The binder covers a mixed surface on its target, the DUF7344 domain-containing protein from Haloarculaceae. Helices supply arginines, a pair of adjacent histidines, an acidic residue and some greasy side chains, and strands lie alongside. The binder is an antibody Fv, with a heavy and a light variable domain. All structures here are modelled, and every binding label rests on a computed score of the interface, not on a measurement.

Target sequence: MTQIHSDTDGTLVGAVELTDSDRHRLLTDERRRIALDVLSDRPGPVHLDELATEVATRESDTAMADPSAVERAAIALHHNHLPRLAASDIVEYDPETRQVH
Starting binder, heavy and light chains: VH: QVQLQQSRAELARPGASVKMSCKASGYTDDDFYIQWVKQRPGQALEWIGYIDVEYGLTKNNQKFKDKATLTADKSSSTAYMQLSSLTSDDSAVYYCARFLIPDDYWGQGTTLTVSS VL: DIVLTQSPAILSVTPGDSVSLSCRASQSVSFFLHWYQQRSHESPRLLITYARNRASGIPSRFSGNGSGTDFTLNINSVETEDFGMYFCQQVYDAAFTFGGGTKLEIK

Residues are numbered sequentially along each chain. In the starting model, the heavy chain lies over the target's arginines: D31 and D52 form salt bridges with target R84, and E54 forms one with target R25. Heavy Y55 spreads across target L18, D22, R25, L26 and R84. Both chains meet at target H79, approached by heavy F99 and L100 and by light F32, Y50 and V91. The light chain also reaches target E71 and I75 through F31, and R98 through Y92. Each variant below is compared with the parent sequence, meaning the best design so far.

## Variant 1: heavy Y50L

Heavy Y50, in CDR-H2, only grazes target H79. The edit replaces its polar aromatic ring with a smaller, greasy leucine. The variant scores level with the parent sequence, which stays unchanged. In the model, L50 sits lightly near target L12, while neighboring heavy L57 gains contact with target L12 and V13 and leaves V16. Heavy Y55 loses its hydrogen bond to target R25. Y50 had little contact to lose, which probably explains the small effect.

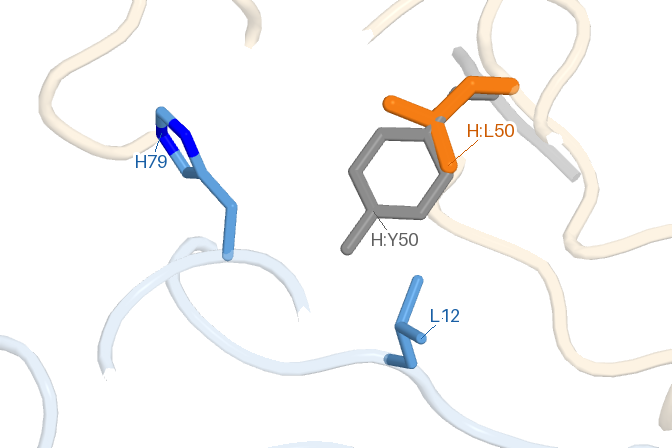
Heavy Y50L, with the old side chain in gray, the new one in orange, and target L12 and H79 in blue. Each close-up shows one of several predicted models, with close polar atoms joined by dashes; the description keeps to bonds found in a majority of the models.

## Variant 2: heavy Y55E and L100V

Two edits come together. Heavy Y55, in CDR-H2, lies against target L18, D22, R25, L26 and R84 and hydrogen-bonds to R25. Heavy L100, in CDR-H3, rests against target H79. The first edit puts an acid in place of the ring, and the second trims leucine to valine. The pair scores far below the parent sequence, which is retained. The model gives no reliable placement, so no new contacts can be described. Glutamate could attract the arginines, but it cannot replace the broad aromatic surface, a likely part of the loss. How much is due to L100V cannot be told.

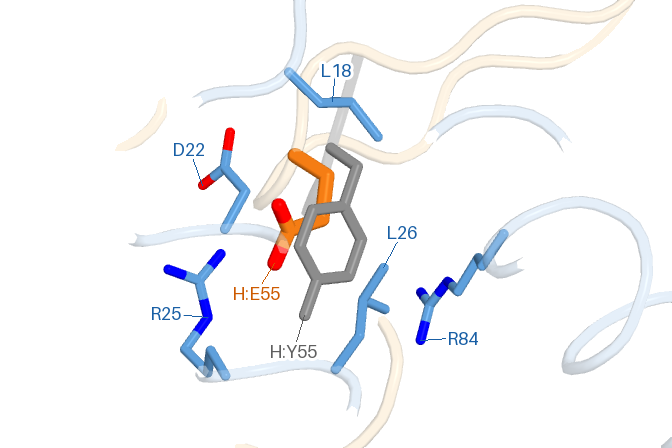
Heavy Y55E laid onto the parent's pose, with target L18, D22, R25, L26 and R84.

## Variant 3: heavy Y33D

Heavy Y33, in CDR-H1, lies against target N80 and R84 and hydrogen-bonds to both. The edit swaps this large aromatic residue for a short, negatively charged aspartate. The variant scores far below the parent sequence and is not carried forward. Its pose is too uncertain to read contacts from. An acid might seem suited to R84, but heavy D31 and D52 already serve that arginine, and the likely cost is the ring's contact with N80 and R84.

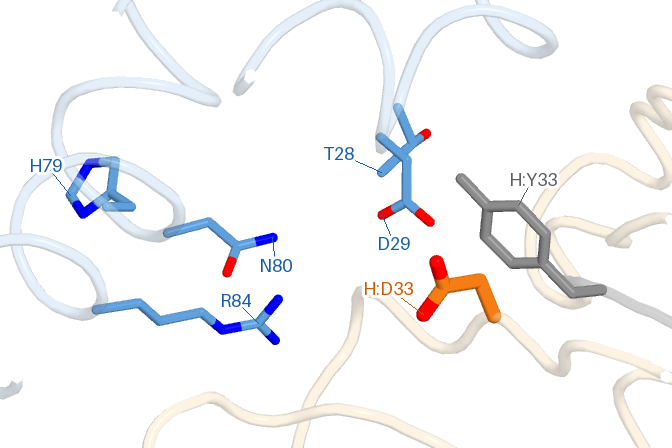
Heavy Y33D, with target T28, D29, H79, N80 and R84.

## Variant 4: heavy Y55F and T58I

Heavy Y55 has the broad contacts described above, plus its hydrogen bond to target R25. Heavy T58, also in CDR-H2, pairs backbone to backbone with target G14, and its side chain hydrogen-bonds to that residue's backbone. The edits remove the tyrosine's hydroxyl and replace threonine with greasy isoleucine. Together they score above the parent sequence, and both are carried forward. F55 still rests against target R25, L26 and R84, while I58 makes only light contact with I4, L12 and V13. The listed contacts shrink, so they don't explain the gain, and the two edits cannot be credited separately.

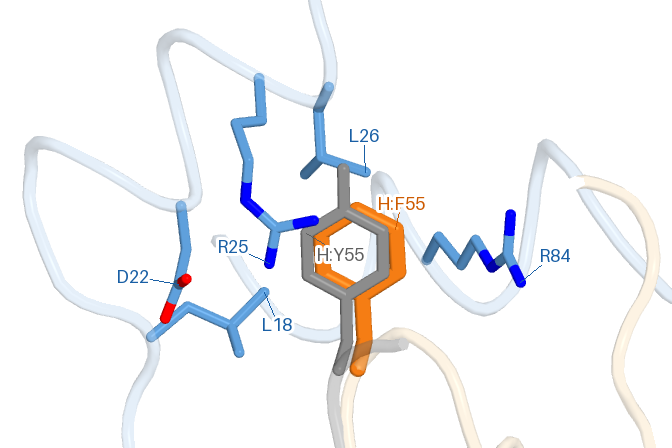
Heavy Y55F, with target L18, D22, R25, L26 and R84.

## Variant 5: heavy Y33K

In the new parent sequence, heavy Y33 lies against target N80 and R84, hydrogen-bonds to both, and also bonds to the backbone of H79. The edit brings in a long, positively charged lysine. This variant scores below the parent sequence, which stays in place. K33 keeps the bond to the H79 backbone but loses the contacts with N80 and R84. Elsewhere, heavy D31 loses its bond to N80, and light Y92 its bond to R98. Lysine has no ring and carries the same charge as R84, so it is probably a poor substitute here.

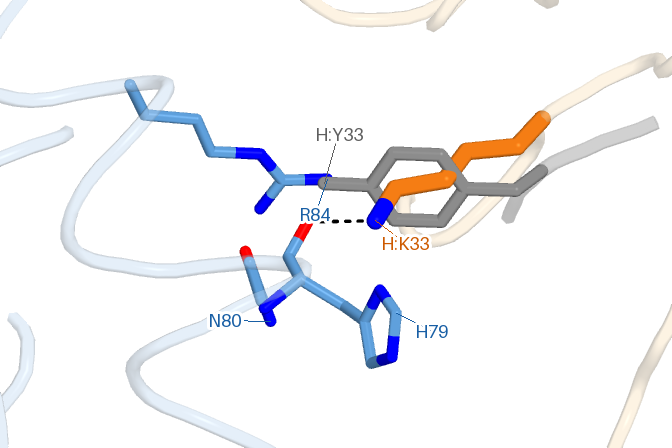
Heavy Y33K, with target H79, N80 and R84.

## Variant 6: light F31I

Light F31, in CDR-L1, rests against target E71 and I75. Isoleucine keeps the greasy character but gives up the aromatic ring. The outcome falls far below the parent sequence, and F31 is kept. I31 still meets E71 and I75, so its own contacts don't account for the drop. The whole pose shifts, however: heavy F99 leaves target H79, and light Y92 loses its bond to R98. Those distant losses may matter more.

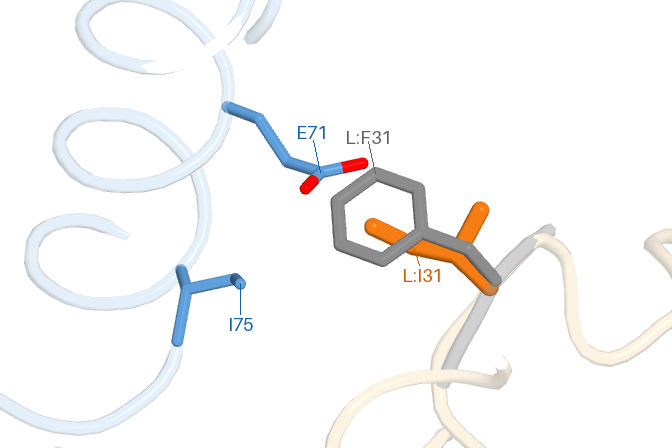
Light F31I, with target E71 and I75.

## Variant 7: light Y50F

Light Y50, in CDR-L2, lies against target I75 and H79 and hydrogen-bonds to H79. The edit removes only the hydroxyl group. Even so, the variant scores far below the parent sequence, and Y50 remains. No dependable pose emerges, so the new contacts are unknown. Phenylalanine cannot make the side-chain hydrogen bond, and its loss is a plausible reason.

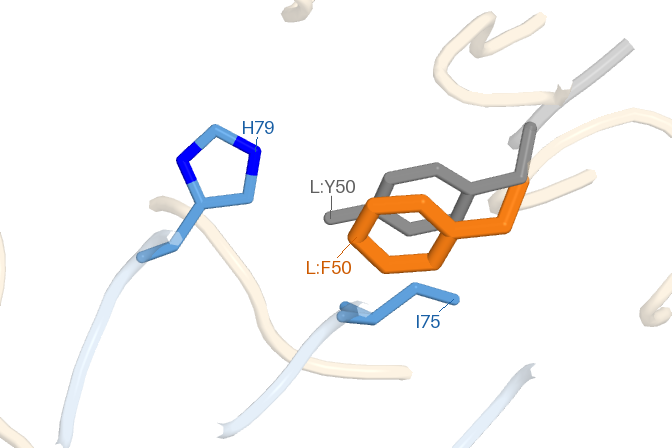
Light Y50F, with target I75 and H79.

## Variant 8: heavy Y33N

Heavy Y33 still bonds to target N80, R84 and the H79 backbone, with its ring against N80 and R84. Asparagine is polar and uncharged, but much smaller. It scores below the parent sequence and is left behind. N33 holds no steady contact with the target. Hydrogen-bonding ability alone seems not to be enough here, and the missing ring is again the likely reason.

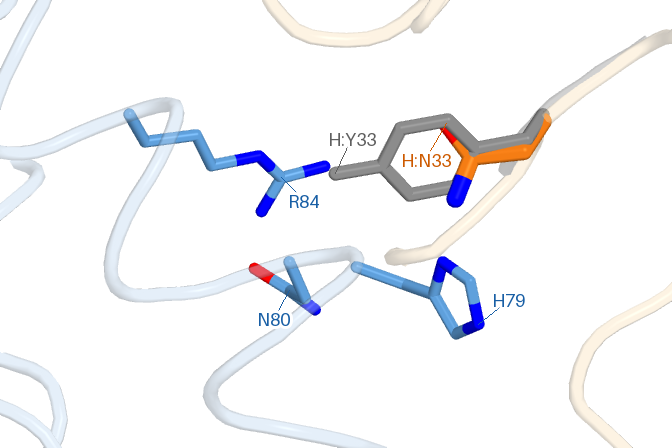
Heavy Y33N, with target H79, N80 and R84.

## Variant 9: heavy L57I

Heavy L57, in CDR-H2, nestles against target R84 and A87. Isoleucine has the same size and greasiness in a different, branched shape. The variant scores level with the parent sequence, which is unchanged. I57 touches the same two target residues, so the similar chemistry probably makes the two interchangeable.

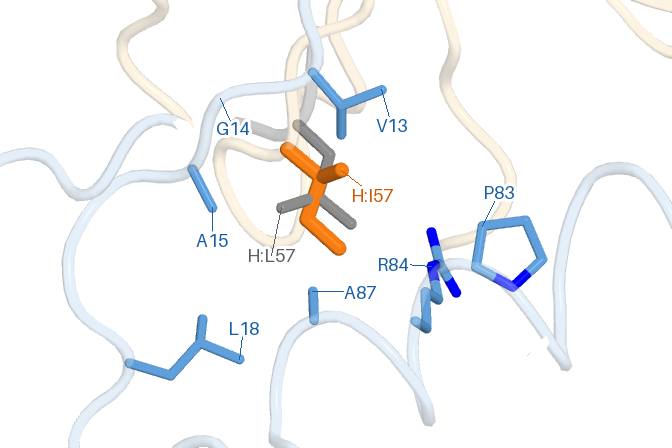
Heavy L57I, with target V13, G14, A15, L18, P83, R84 and A87.

## Variant 10: light F96L

Light F96, in CDR-L3, comes only lightly near target H79. The edit exchanges its ring for a smaller leucine. The variant scores far below the parent sequence, and F96 is retained. L96 keeps the same slight contact, and heavy Y33 gains a bond to the N80 backbone. Yet light F32 comes away from H78 and H79, and light Y50 from H79. F96 may therefore matter mainly as bulk that supports its aromatic neighbors.

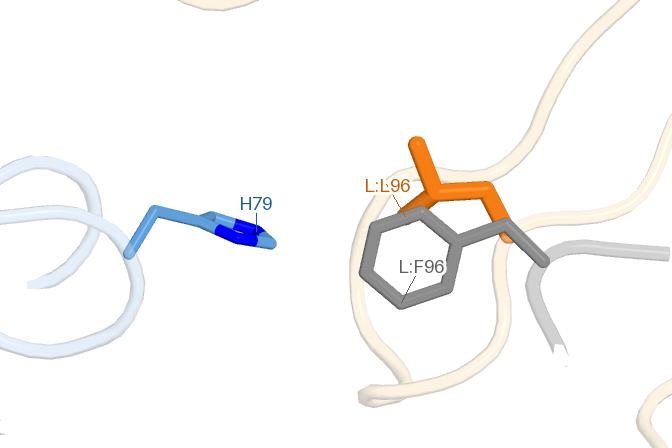
Light F96L, with target H79.

## Variant 11: heavy F99L

Heavy F99, in CDR-H3, rests against target H79. Leucine is still greasy but is not aromatic. The variant scores below the parent sequence, so F99 stays. L99 has no steady contact with the target. A flat ring probably suits the histidine's own ring better than leucine does.

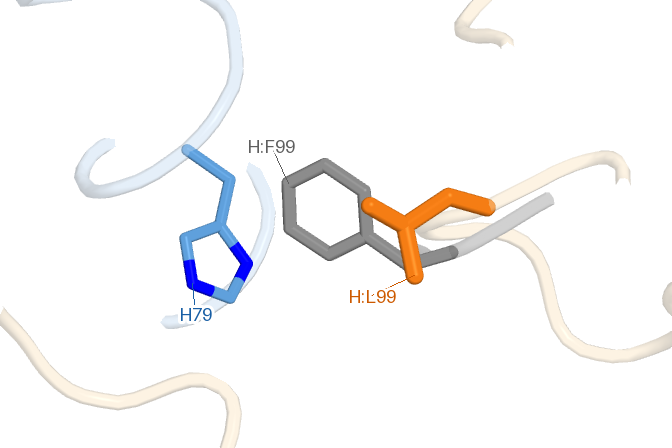
Heavy F99L, with target H79.

## Variant 12: light A94V

Light A94, in CDR-L3, just reaches target D9. Valine adds a little greasy bulk. The variant scores above the parent sequence, and V94 is carried forward. V94 now lies against target P95 and E96, and heavy F55 gains contact with D22, although light Y50 no longer rests against H79. The larger side chain's contact with the proline is a likely contributor.

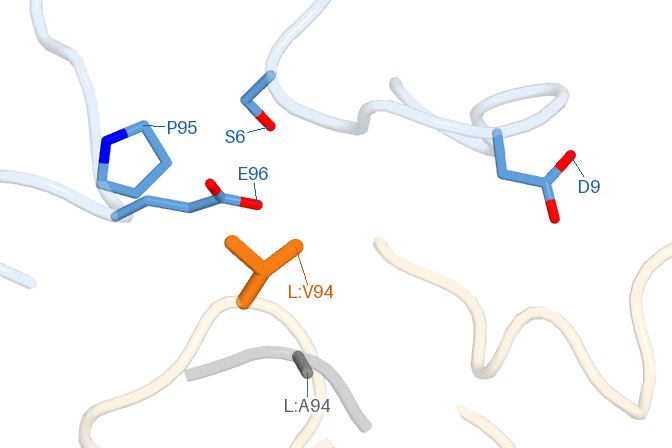
Light A94V, with target S6, D9, P95 and E96.

## Variant 13: heavy D30T and light R52H

Heavy D30, in CDR-H1, hydrogen-bonds to target R84 through its backbone. Light R52, in CDR-L2, forms a salt bridge with target E71. Threonine removes a negative charge, and histidine replaces the arginine. Together the edits score level with the parent sequence, and neither is adopted. T30 keeps the backbone bond, while H52 has only slight contact with E71. Light Y50 regains its contact and hydrogen bond with H79, which may offset the lost salt bridge.

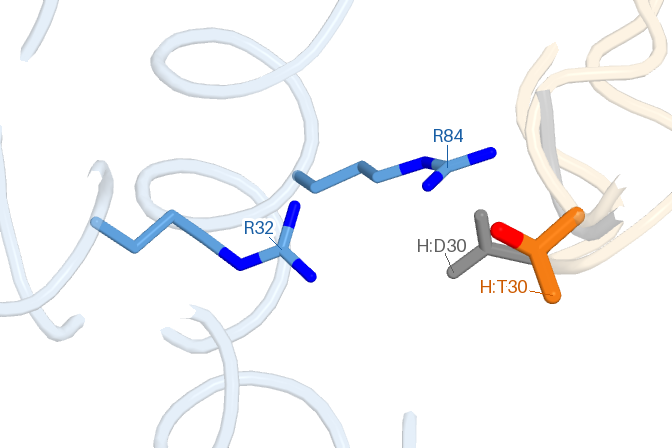
Heavy D30T, with target R32 and R84.

## Variant 14: light F31I

The edit from variant 6 returns on the newer parent sequence, where light F31 again rests against target E71 and I75. It scores far below the parent sequence once more, and F31 is kept. This time I31 only brushes E71 and loses I75. The pose shifts, and heavy F99 again leaves H79. The smaller, non-aromatic side chain probably holds this edge less well.

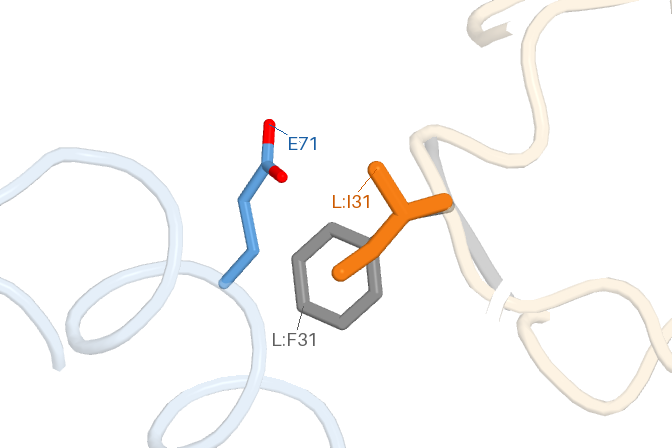
Light F31I, with the old binder laid onto the new pose and target E71 shown.

## Variant 15: light Y92L

Light Y92, in CDR-L3, rests against target R98, and its backbone hydrogen-bonds to H78 and R98. Leucine removes the ring and hydroxyl but stays greasy. The variant scores above the parent sequence, and L92 is carried forward. L92 keeps its contact with R98 and the backbone bond to H78, but not the one to R98. Light Q27 gains a bond to E96, and light Y50 regains its contact and bond with H79. Some contacts of heavy Y33, light F32 and light V94 are lost. The gains may outweigh them, though the contacts alone don't settle it.

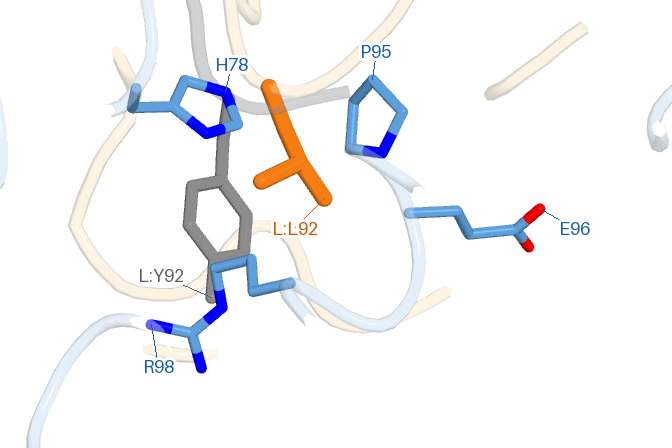
Light Y92L, with target H78, P95, E96 and R98.

## Variant 16: light F31I and R52H

Light F31 lies against target E71 and I75, and light R52 forms its salt bridge with E71. Both are edited at once, to isoleucine and histidine. The pair scores level with the parent sequence, which stays as it is. I31 keeps both contacts, H52 hydrogen-bonds to E71, and light F32 regains I75. Isoleucine at 31 is thus tolerated in this company, though the contacts don't show why.

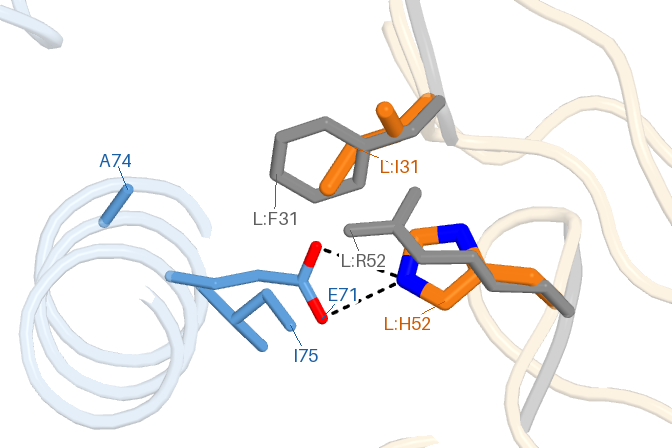
Light F31I and R52H, with target E71, A74 and I75.

## Variant 17: light D93A

Light D93, in CDR-L3, touches target P95 and E96, and its negative charge sits close to that of E96. Alanine removes both the charge and some bulk. The variant scores level with the parent sequence and is not adopted. A93 still touches E96 but not P95, the pose shifts, and heavy Y33 regains contact with N80. Relief from the like charges may balance the lost contact.

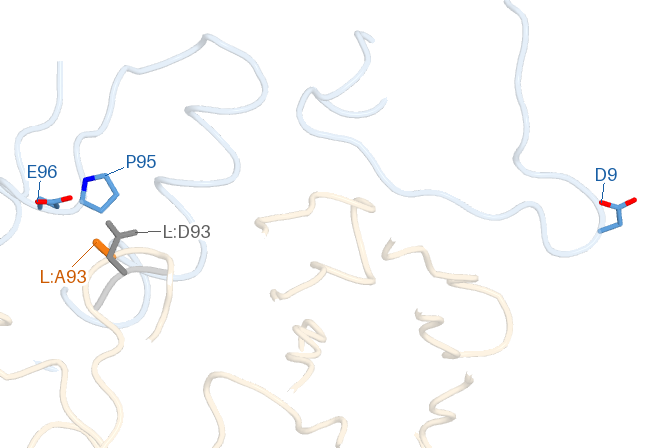
Light D93A, with target D9, P95 and E96.

## The final sequence

The best design overall is variant 15. It carries heavy Y55F and T58I with light A94V and Y92L, and it scores far above the starting design.

Final binder, heavy and light chains: VH: QVQLQQSRAELARPGASVKMSCKASGYTDDDFYIQWVKQRPGQALEWIGYIDVEFGLIKNNQKFKDKATLTADKSSSTAYMQLSSLTSDDSAVYYCARFLIPDDYWGQGTTLTVSS VL: DIVLTQSPAILSVTPGDSVSLSCRASQSVSFFLHWYQQRSHESPRLLITYARNRASGIPSRFSGNGSGTDFTLNINSVETEDFGMYFCQQVLDVAFTFGGGTKLEIK

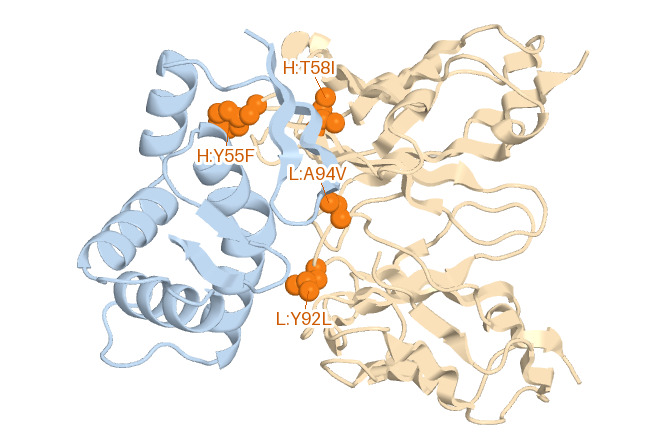
The whole final complex, with the target in pale blue, the binder in pale orange, and the side chains that differ from the start as orange spheres.

## What this target wants from a binder

The predictions favor an aromatic, polar tyrosine at heavy 33, beside target N80 and R84: aspartate, lysine and asparagine all score lower. Heavy 55 needs broad, greasy contact across target R25, L26 and R84. Phenylalanine serves there, though it arrived with T58I, and glutamate looks unsuitable, though it was tested alongside L100V.

Around target H79, the predictions favor phenylalanine at heavy 99 and tyrosine, hydroxyl included, at light 50. Phenylalanine at light 96 also matters, despite its slight contact with the target. At light 31, phenylalanine is the safer choice, since isoleucine holds up only alongside R52H. Near target P95 and R98, modest greasy side chains do well: valine at light 94 and leucine at light 92.

Heavy D31, D52 and E54 pair sensibly with the target's arginines, but they were never varied, so their importance is an inference from charge. Heavy 50 and 57 and light 93 tolerate the single edits tried. The main things to avoid are losing the ring at heavy 33 and trimming the aromatic residues around H79.